Biochemist: The target is a Gfo/Idh/MocA-like oxidoreductase N-terminal domain-containing protein from Alphaproteobacteria.

Target sequence: MNSKTIWVGVIGAGGNTRARHIPGLQVLPGVEIVAVANRTPRSGKRVADEFAIPHLADDWRAIIDDDGIDAVCIGTPGRICTPR

Starting antibody Fv, with heavy (HC) and light (LC) chains each numbered sequentially: VH: EVQLVESGGGLVQPDGSLRLSCAVSGYSSGGFSLWNWIRQTPGKGLEWVASVSKSGRENYNPSVKGRITISRDGSKNTFYLQMNSLRAEDTAVYYCAKDSVIDYILVTDVWGQGTLVTVSS VL: DIQLTQSPSSLSASVGDRVTITCRASKSISNSFLNSLNWYQQKPGRAPKLLIYAASKLKSGVPSRFSGSGSGTDFTLTISSLQPEDFATYYCQQYSLSSSTFGQGTKVEIK

Modelled complex:
Amino acid sequence: MNSKTIWVGVIGAGGNTRARHIPGLQVLPGVEIVAVANRTPRSGKRVADEFAIPHLADDWRAIIDDDGIDAVCIGTPGRICTPR
Amino acid sequence: EVQLVESGGGLVQPDGSLRLSCAVSGYSSGGFSLWNWIRQTPGKGLEWVASVSKSGRENYNPSVKGRITISRDGSKNTFYLQMNSLRAEDTAVYYCAKDSVIDYILVTDVWGQGTLVTVSS
Amino acid sequence: DIQLTQSPSSLSASVGDRVTITCRASKSISNSFLNSLNWYQQKPGRAPKLLIYAASKLKSGVPSRFSGSGSGTDFTLTISSLQPEDFATYYCQQYSLSSSTFGQGTKVEIK
């Protein structure tokens, strides 16, 4: 297997995450954002709709615990993306 | 509206190879999706074989042990299942299927009508 | 790796009966996000059709006599009043981003 795209989950998609980090990730070849979890369902839904993210998780632990997610990016203040 | 049509099934000898194709038609303007091969036998029922994402992420059932490769040709709206070293246990109806987002949940929603692969001596 | 075991393997029932099919998972399924339990109907010679997703959510266009329930490892598909068109085989599925597993199926025959 080659050309493996990594699947990224985003936790805490606030202002800087929406303005810079998600767009920055989405232009990278081999990266797909597959899930988002925010503090509130409404703000998470807005991010999922804005960036066409397929999963809206209601609990950030779901993103941490999912074996299919290769990396987790935690939002503001500083972006932290870590491999699983 | 989205339609999937499998082709490439047929009779093949043990240890032979076969490539299945899934042609995708109708709409899908964007968003995340996964494209699957799922097979069915009377004895084992439904068995997920492999998936590929729009960007090329591939996932495989461990049971296929590297004998099977899924791939996608984005320019042709087609994805494939390459099957090598075929065994009697690979005899099945092969469906291609598309995952769709419903209410922010991915689910296998759209299925083709299936193509039969028969492995016999 | 998750195993799904359905019960019963087959059943016969009359029109109007309440039918219950169970699916037991070898590991817990959380159902509100990236790991879900779904139900499919398959009629002979046709591809499976999605009925229920995320344990209890009814797919648009599916009759309300179908319902799903359960959590953790034990899940149930119920048909509240069986109709002649409900003759089919029913499958549960555990879905995740990188894999999928199906139960062995339950064949429902109309008397």

Structural biologist: Every structure and binding outcome here is computed, not measured.

Biochemist: What does the first mutant, LC F33Q, do?

Structural biologist: LC F33, in CDR-L1, rests against target A57 and A62. Replacing it is predicted to be advantageous, and this becomes the best design so far. The glutamine's backbone hydrogen-bonds to target H55, and LC L97 gains contact with target I69. Losing the bulky ring may let the light chain settle more comfortably.

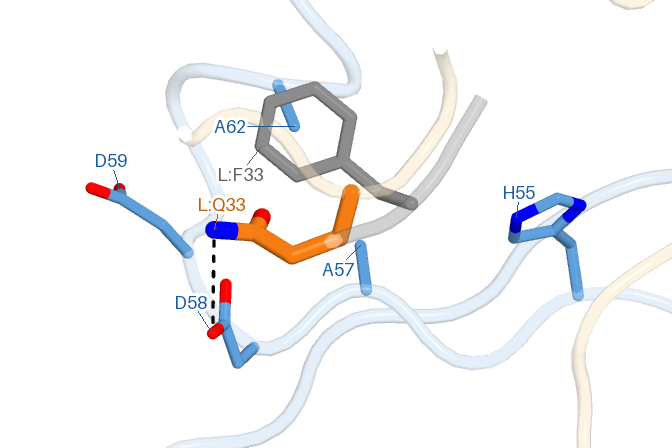
LC F33Q near target H55, A57 and A62, with the old side chain gray, the new one orange and target residues blue. Throughout, dashed lines are the polar contacts of just the one model drawn; the text counts only contacts that most of the models share.

Biochemist: With that on board, what about HC I105V?

Structural biologist: HC I105, in CDR-H3, only grazes target P54 and H55. The replacement is predicted to be tolerated, with no real gain, and is not kept. Valine sits against H55, but trimming a methyl group from such a peripheral residue probably matters little.

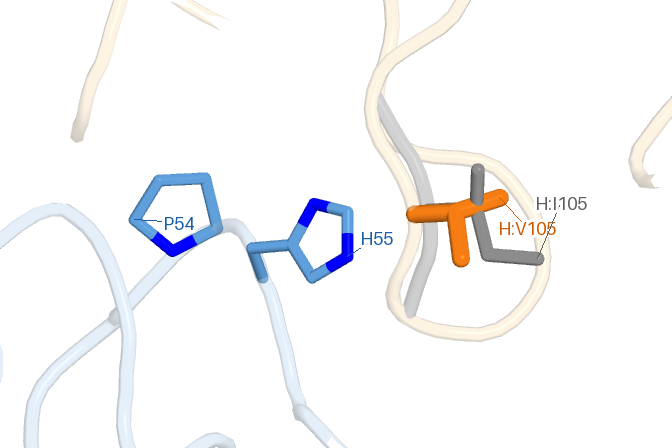
HC I105V beside target P54 and H55.

Biochemist: And HC S53T in CDR-H2?

Structural biologist: The serine touches target W7 and hydrogen-bonds to target E32, both strand residues. Threonine is expected to reduce affinity, so serine stays. The W7 contact survives, but the E32 bond goes, and HC S55 loses its backbone bond to target T5 and its packing against E32. Even an extra methyl seems to crowd this spot.

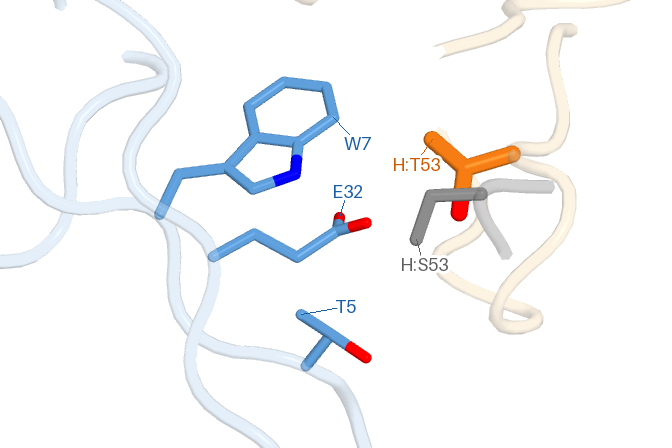
HC S53T with target T5, W7 and E32.

Biochemist: How does HC L106P fare?

Structural biologist: This CDR-H3 leucine lies against target P54. The mutant is predicted to be damaging and is dropped. Proline touches both P54 and H55, yet HC F32 comes away from target W7, E32 and V34. Its rigid backbone may reshape the loop at the expense of packing elsewhere.

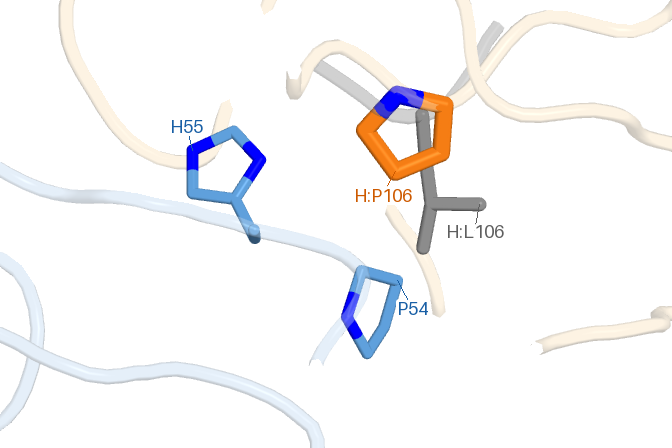
HC L106P next to target P54 and H55.

Biochemist: What happens with HC S55K?

Structural biologist: HC S55, in CDR-H2, bonds through its backbone to target T5 and E32, while its side chain touches and hydrogen-bonds to E32. Lysine is expected to enhance affinity, giving a new best design so far. It keeps the backbone bonds and trades the hydroxyl's bond for hydrogen bonds to the main chain of target Q26, L28 and V31. Its long, positively charged side chain probably suits the carbonyls exposed where a helix turns into a loop.

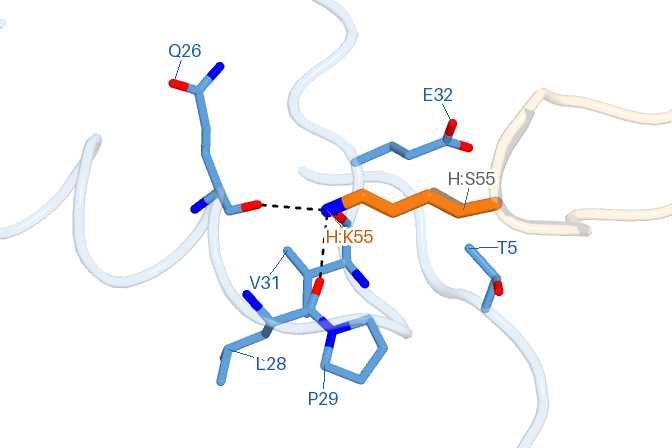
HC S55K among target T5, Q26, L28, V31 and E32.

Biochemist: Building on that lysine, what does HC Y104Q do?

Structural biologist: The CDR-H3 tyrosine lies across target K45, A48 and D49 on a helix, as well as L56. It hydrogen-bonds to D49 and pairs backbones with L56. The replacement is predicted to be damaging, so tyrosine remains. Glutamine retains only the packing with K45 and L56, apparently lacking the ring's breadth and reach.

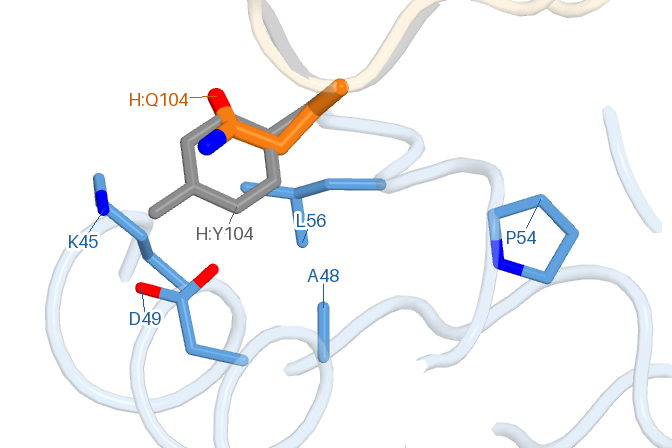
HC Y104Q with target K45, A48, D49 and L56.

Biochemist: What about HC R57W?

Structural biologist: This CDR-H2 arginine leans on target T5 and W7, hydrogen-bonds to the backbone of G68 and forms a salt bridge with D70. Tryptophan is expected to reduce affinity sharply and is rejected. The mutant has no reliable predicted binding arrangement, so its contacts cannot be described. Presumably a rigid, neutral ring cannot stand in for the flexible positive group facing D70.

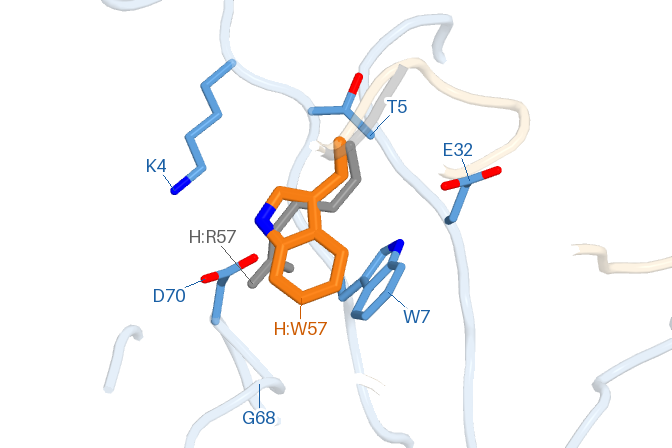
HC R57W, laid onto the earlier design's pose, near target T5, W7, G68 and D70.

Biochemist: And HC L34F in CDR-H1?

Structural biologist: The leucine touches target W7. Phenylalanine is predicted to be damaging and is not carried forward. It also touches W7, so the contacts do not explain the difference.

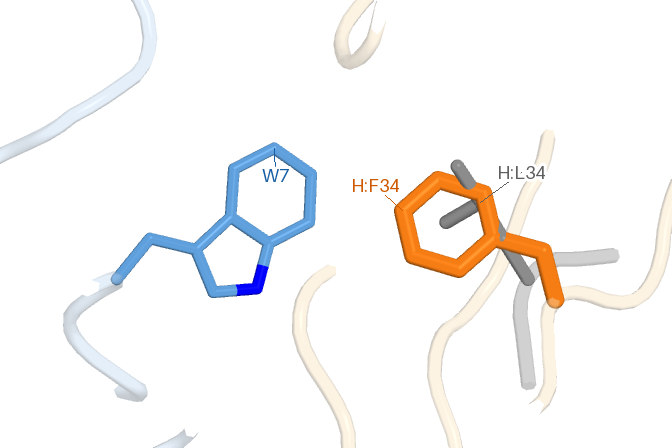
HC L34F beside target W7.

Biochemist: What about the opposite exchange in that loop, HC F32L?

Structural biologist: HC F32 spans target W7, E32, V34 and P54. Here the replacement is expected to reduce affinity, so phenylalanine stays. Leucine holds the other partners but misses W7, which suggests the full ring is needed to cover this largely hydrophobic patch.

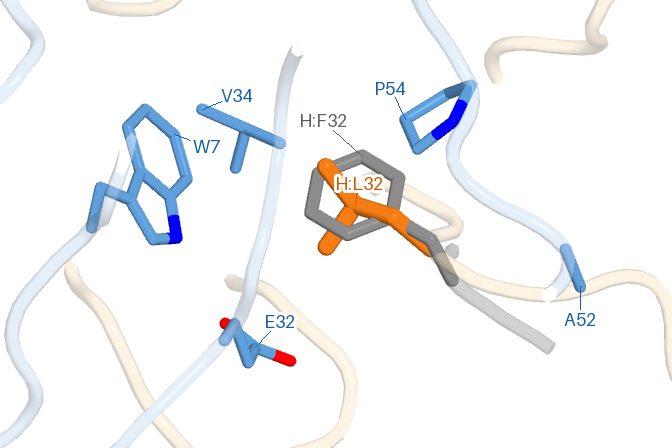
HC F32L with target W7, E32, V34 and P54.

Biochemist: Back at the serine that meets target W7 and E32, how does HC S53Y do?

Structural biologist: It is predicted to be severely damaging and is discarded. Tyrosine touches target T5, W7 and E32 and still hydrogen-bonds to E32, but HC K55 loses its bonds to target Q26, L28 and V31. The added bulk probably displaces the loop, costing more than the new contact returns.

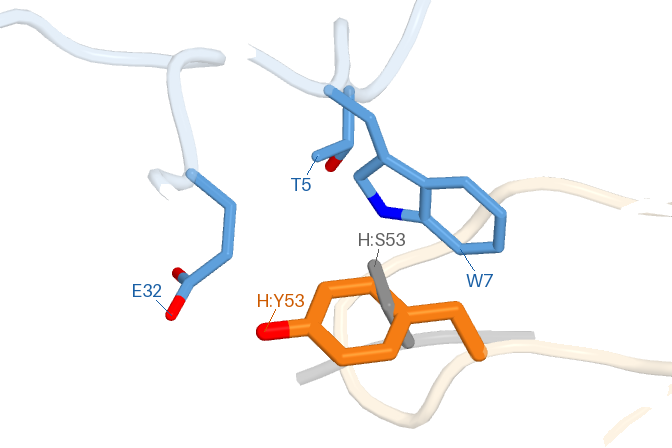
HC S53Y near target T5, W7 and E32.

Biochemist: What does LC L34R do?

Structural biologist: This CDR-L1 leucine nestles among target A35, H55, D66 and I69. Arginine is expected to reduce affinity, so leucine is retained. The new side chain lies along target A62, D65 and D66 without making a salt bridge. It seems to abandon a partly hydrophobic niche and get little from the nearby acids.

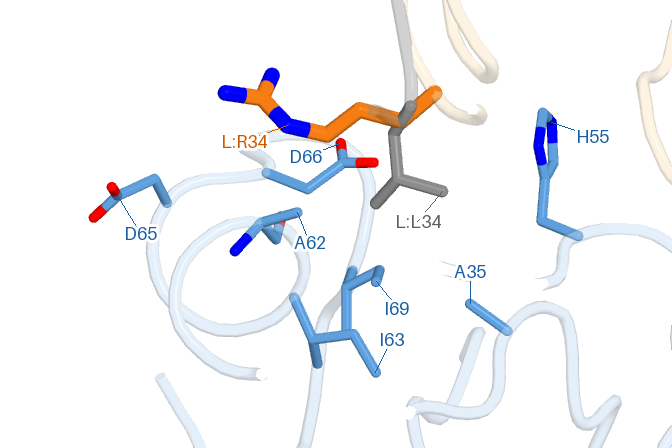
LC L34R among target A35, H55, A62, D65, D66 and I69.

Biochemist: And HC N59K?

Structural biologist: The asparagine, in CDR-H2, just brushes target W7. Lysine is predicted to be tolerated, leaving the best design so far unchanged. It settles against W7, while HC I105 gains a backbone bond to target P54 and HC L106 reaches target H55. Those additions bring no clear predicted benefit.

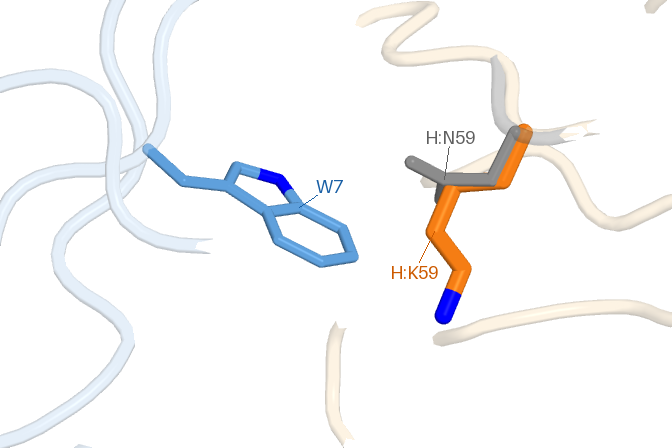
HC N59K beside target W7.

Biochemist: How about HC K54R in the same loop?

Structural biologist: The lysine makes only glancing contact with target E32. This mutant is expected to leave affinity about the same and is not adopted. Arginine is just as marginal, so exchanging one positive side chain for another probably changes little.

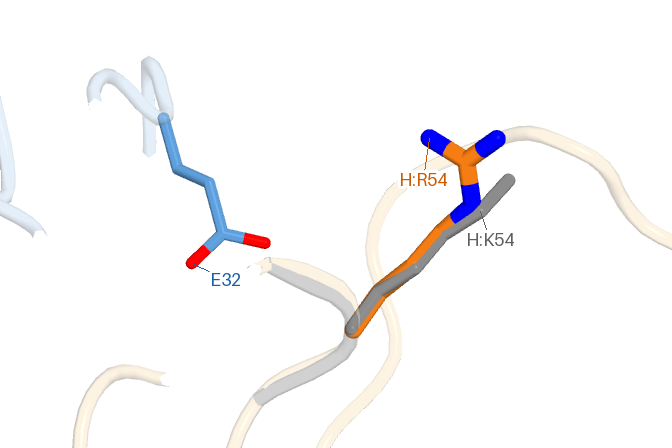
HC K54R near target E32.

Biochemist: What does HC N59F do to that faint contact with target W7?

Structural biologist: The replacement is predicted to be damaging, so asparagine stays. Phenylalanine touches target W7 and G68, and LC L34 picks up target A62, so the contacts offer no clear cause. Since lysine is tolerated, a rigid ring may simply fit less easily than a flexible chain.

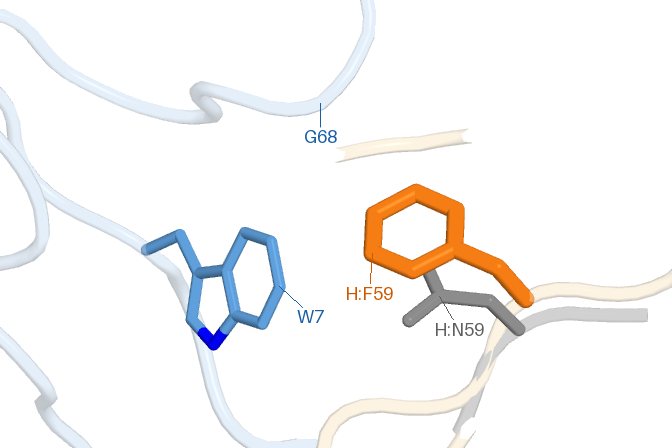
HC N59F with target W7 and G68.

Biochemist: And HC I105R?

Structural biologist: Again the isoleucine only skims target P54 and H55. Arginine is expected to enhance affinity and becomes part of the best design so far. It lies against H55, and LC L34 gains contact with target A62. Valine also reaches H55 without benefit, so that contact alone is an unlikely explanation. A positive charge may suit the target's acidic surroundings, though no salt bridge appears.

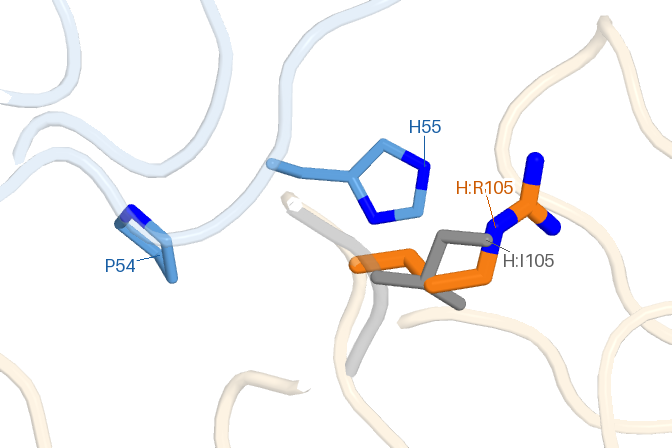
HC I105R beside target P54 and H55.

Biochemist: On that background, what does HC S53L do?

Structural biologist: The serine still touches target W7 and bonds to E32. Leucine is predicted to be strongly damaging and is not kept. It contacts target T5, W7 and E32 but cannot make the hydroxyl's bond. HC K55 gains a salt bridge with E32 yet loses its backbone bond there and its bond to target L28, while HC F32 leaves W7. As with threonine and tyrosine, extra bulk appears to unsettle the neighbors.

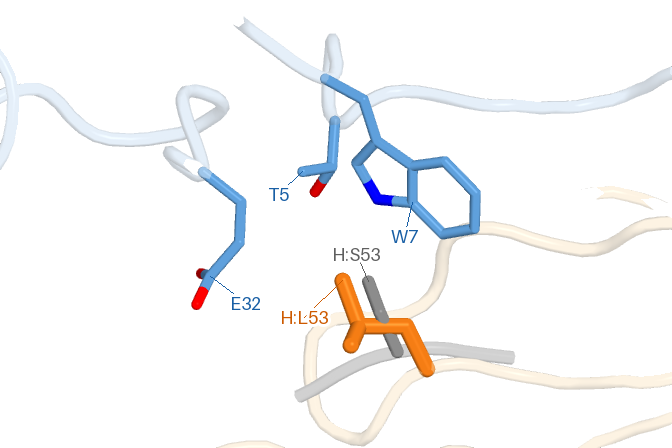
HC S53L with target T5, W7 and E32.

Biochemist: Which design comes out best overall?

Structural biologist: The one combining LC F33Q with HC S55K/I105R. It is expected to enhance affinity greatly over the start, and its modelled interface is confident.

Final sequence: VH: EVQLVESGGGLVQPDGSLRLSCAVSGYSSGGFSLWNWIRQTPGKGLEWVASVSKKGRENYNPSVKGRITISRDGSKNTFYLQMNSLRAEDTAVYYCAKDSVIDYRLVTDVWGQGTLVTVSS VL: DIQLTQSPSSLSASVGDRVTITCRASKSISNSQLNSLNWYQQKPGRAPKLLIYAASKLKSGVPSRFSGSGSGTDFTLTISSLQPEDFATYYCQQYSLSSSTFGQGTKVEIK

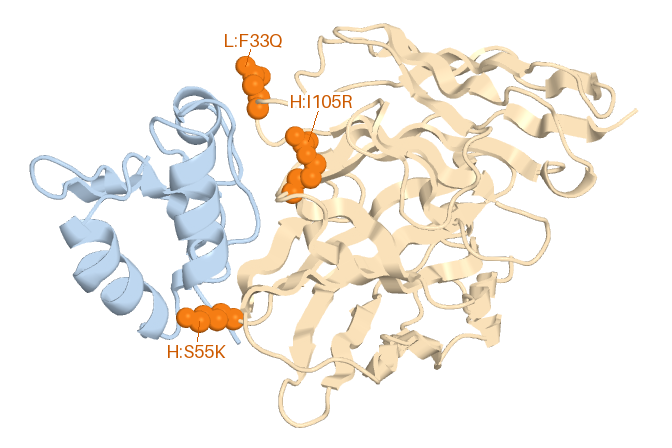
The whole final complex, with the target pale blue, the binder pale orange and side chains that differ from the start as orange spheres.

Biochemist: So what does this target want from a binder?

Structural biologist: The predictions favor hydrophobic cover over target W7, V34 and P54, supplied by the ring of HC F32 and by leucines at HC 34, HC 106 and LC 97. Around that patch, they favor well-placed polar groups: a small serine at HC 53 for target E32, lysine at HC 55 for the backbone of target Q26, L28 and V31, and arginine at HC 57 for target G68 and D70. Tyrosine at HC 104 serves the helix bearing target D49. Near target H55 and A62, they prefer arginine at HC 105, glutamine at LC 33 and leucine at LC 34.

They argue against enlarging HC 53, shrinking the rings at HC 32 and 104, and putting proline at HC 106 or arginine at LC 34. The aromatic replacements at HC 34, 57 and 59 are also disfavored. Extra contacts alone do not promise better predicted binding, especially when they disturb those the neighbors already make.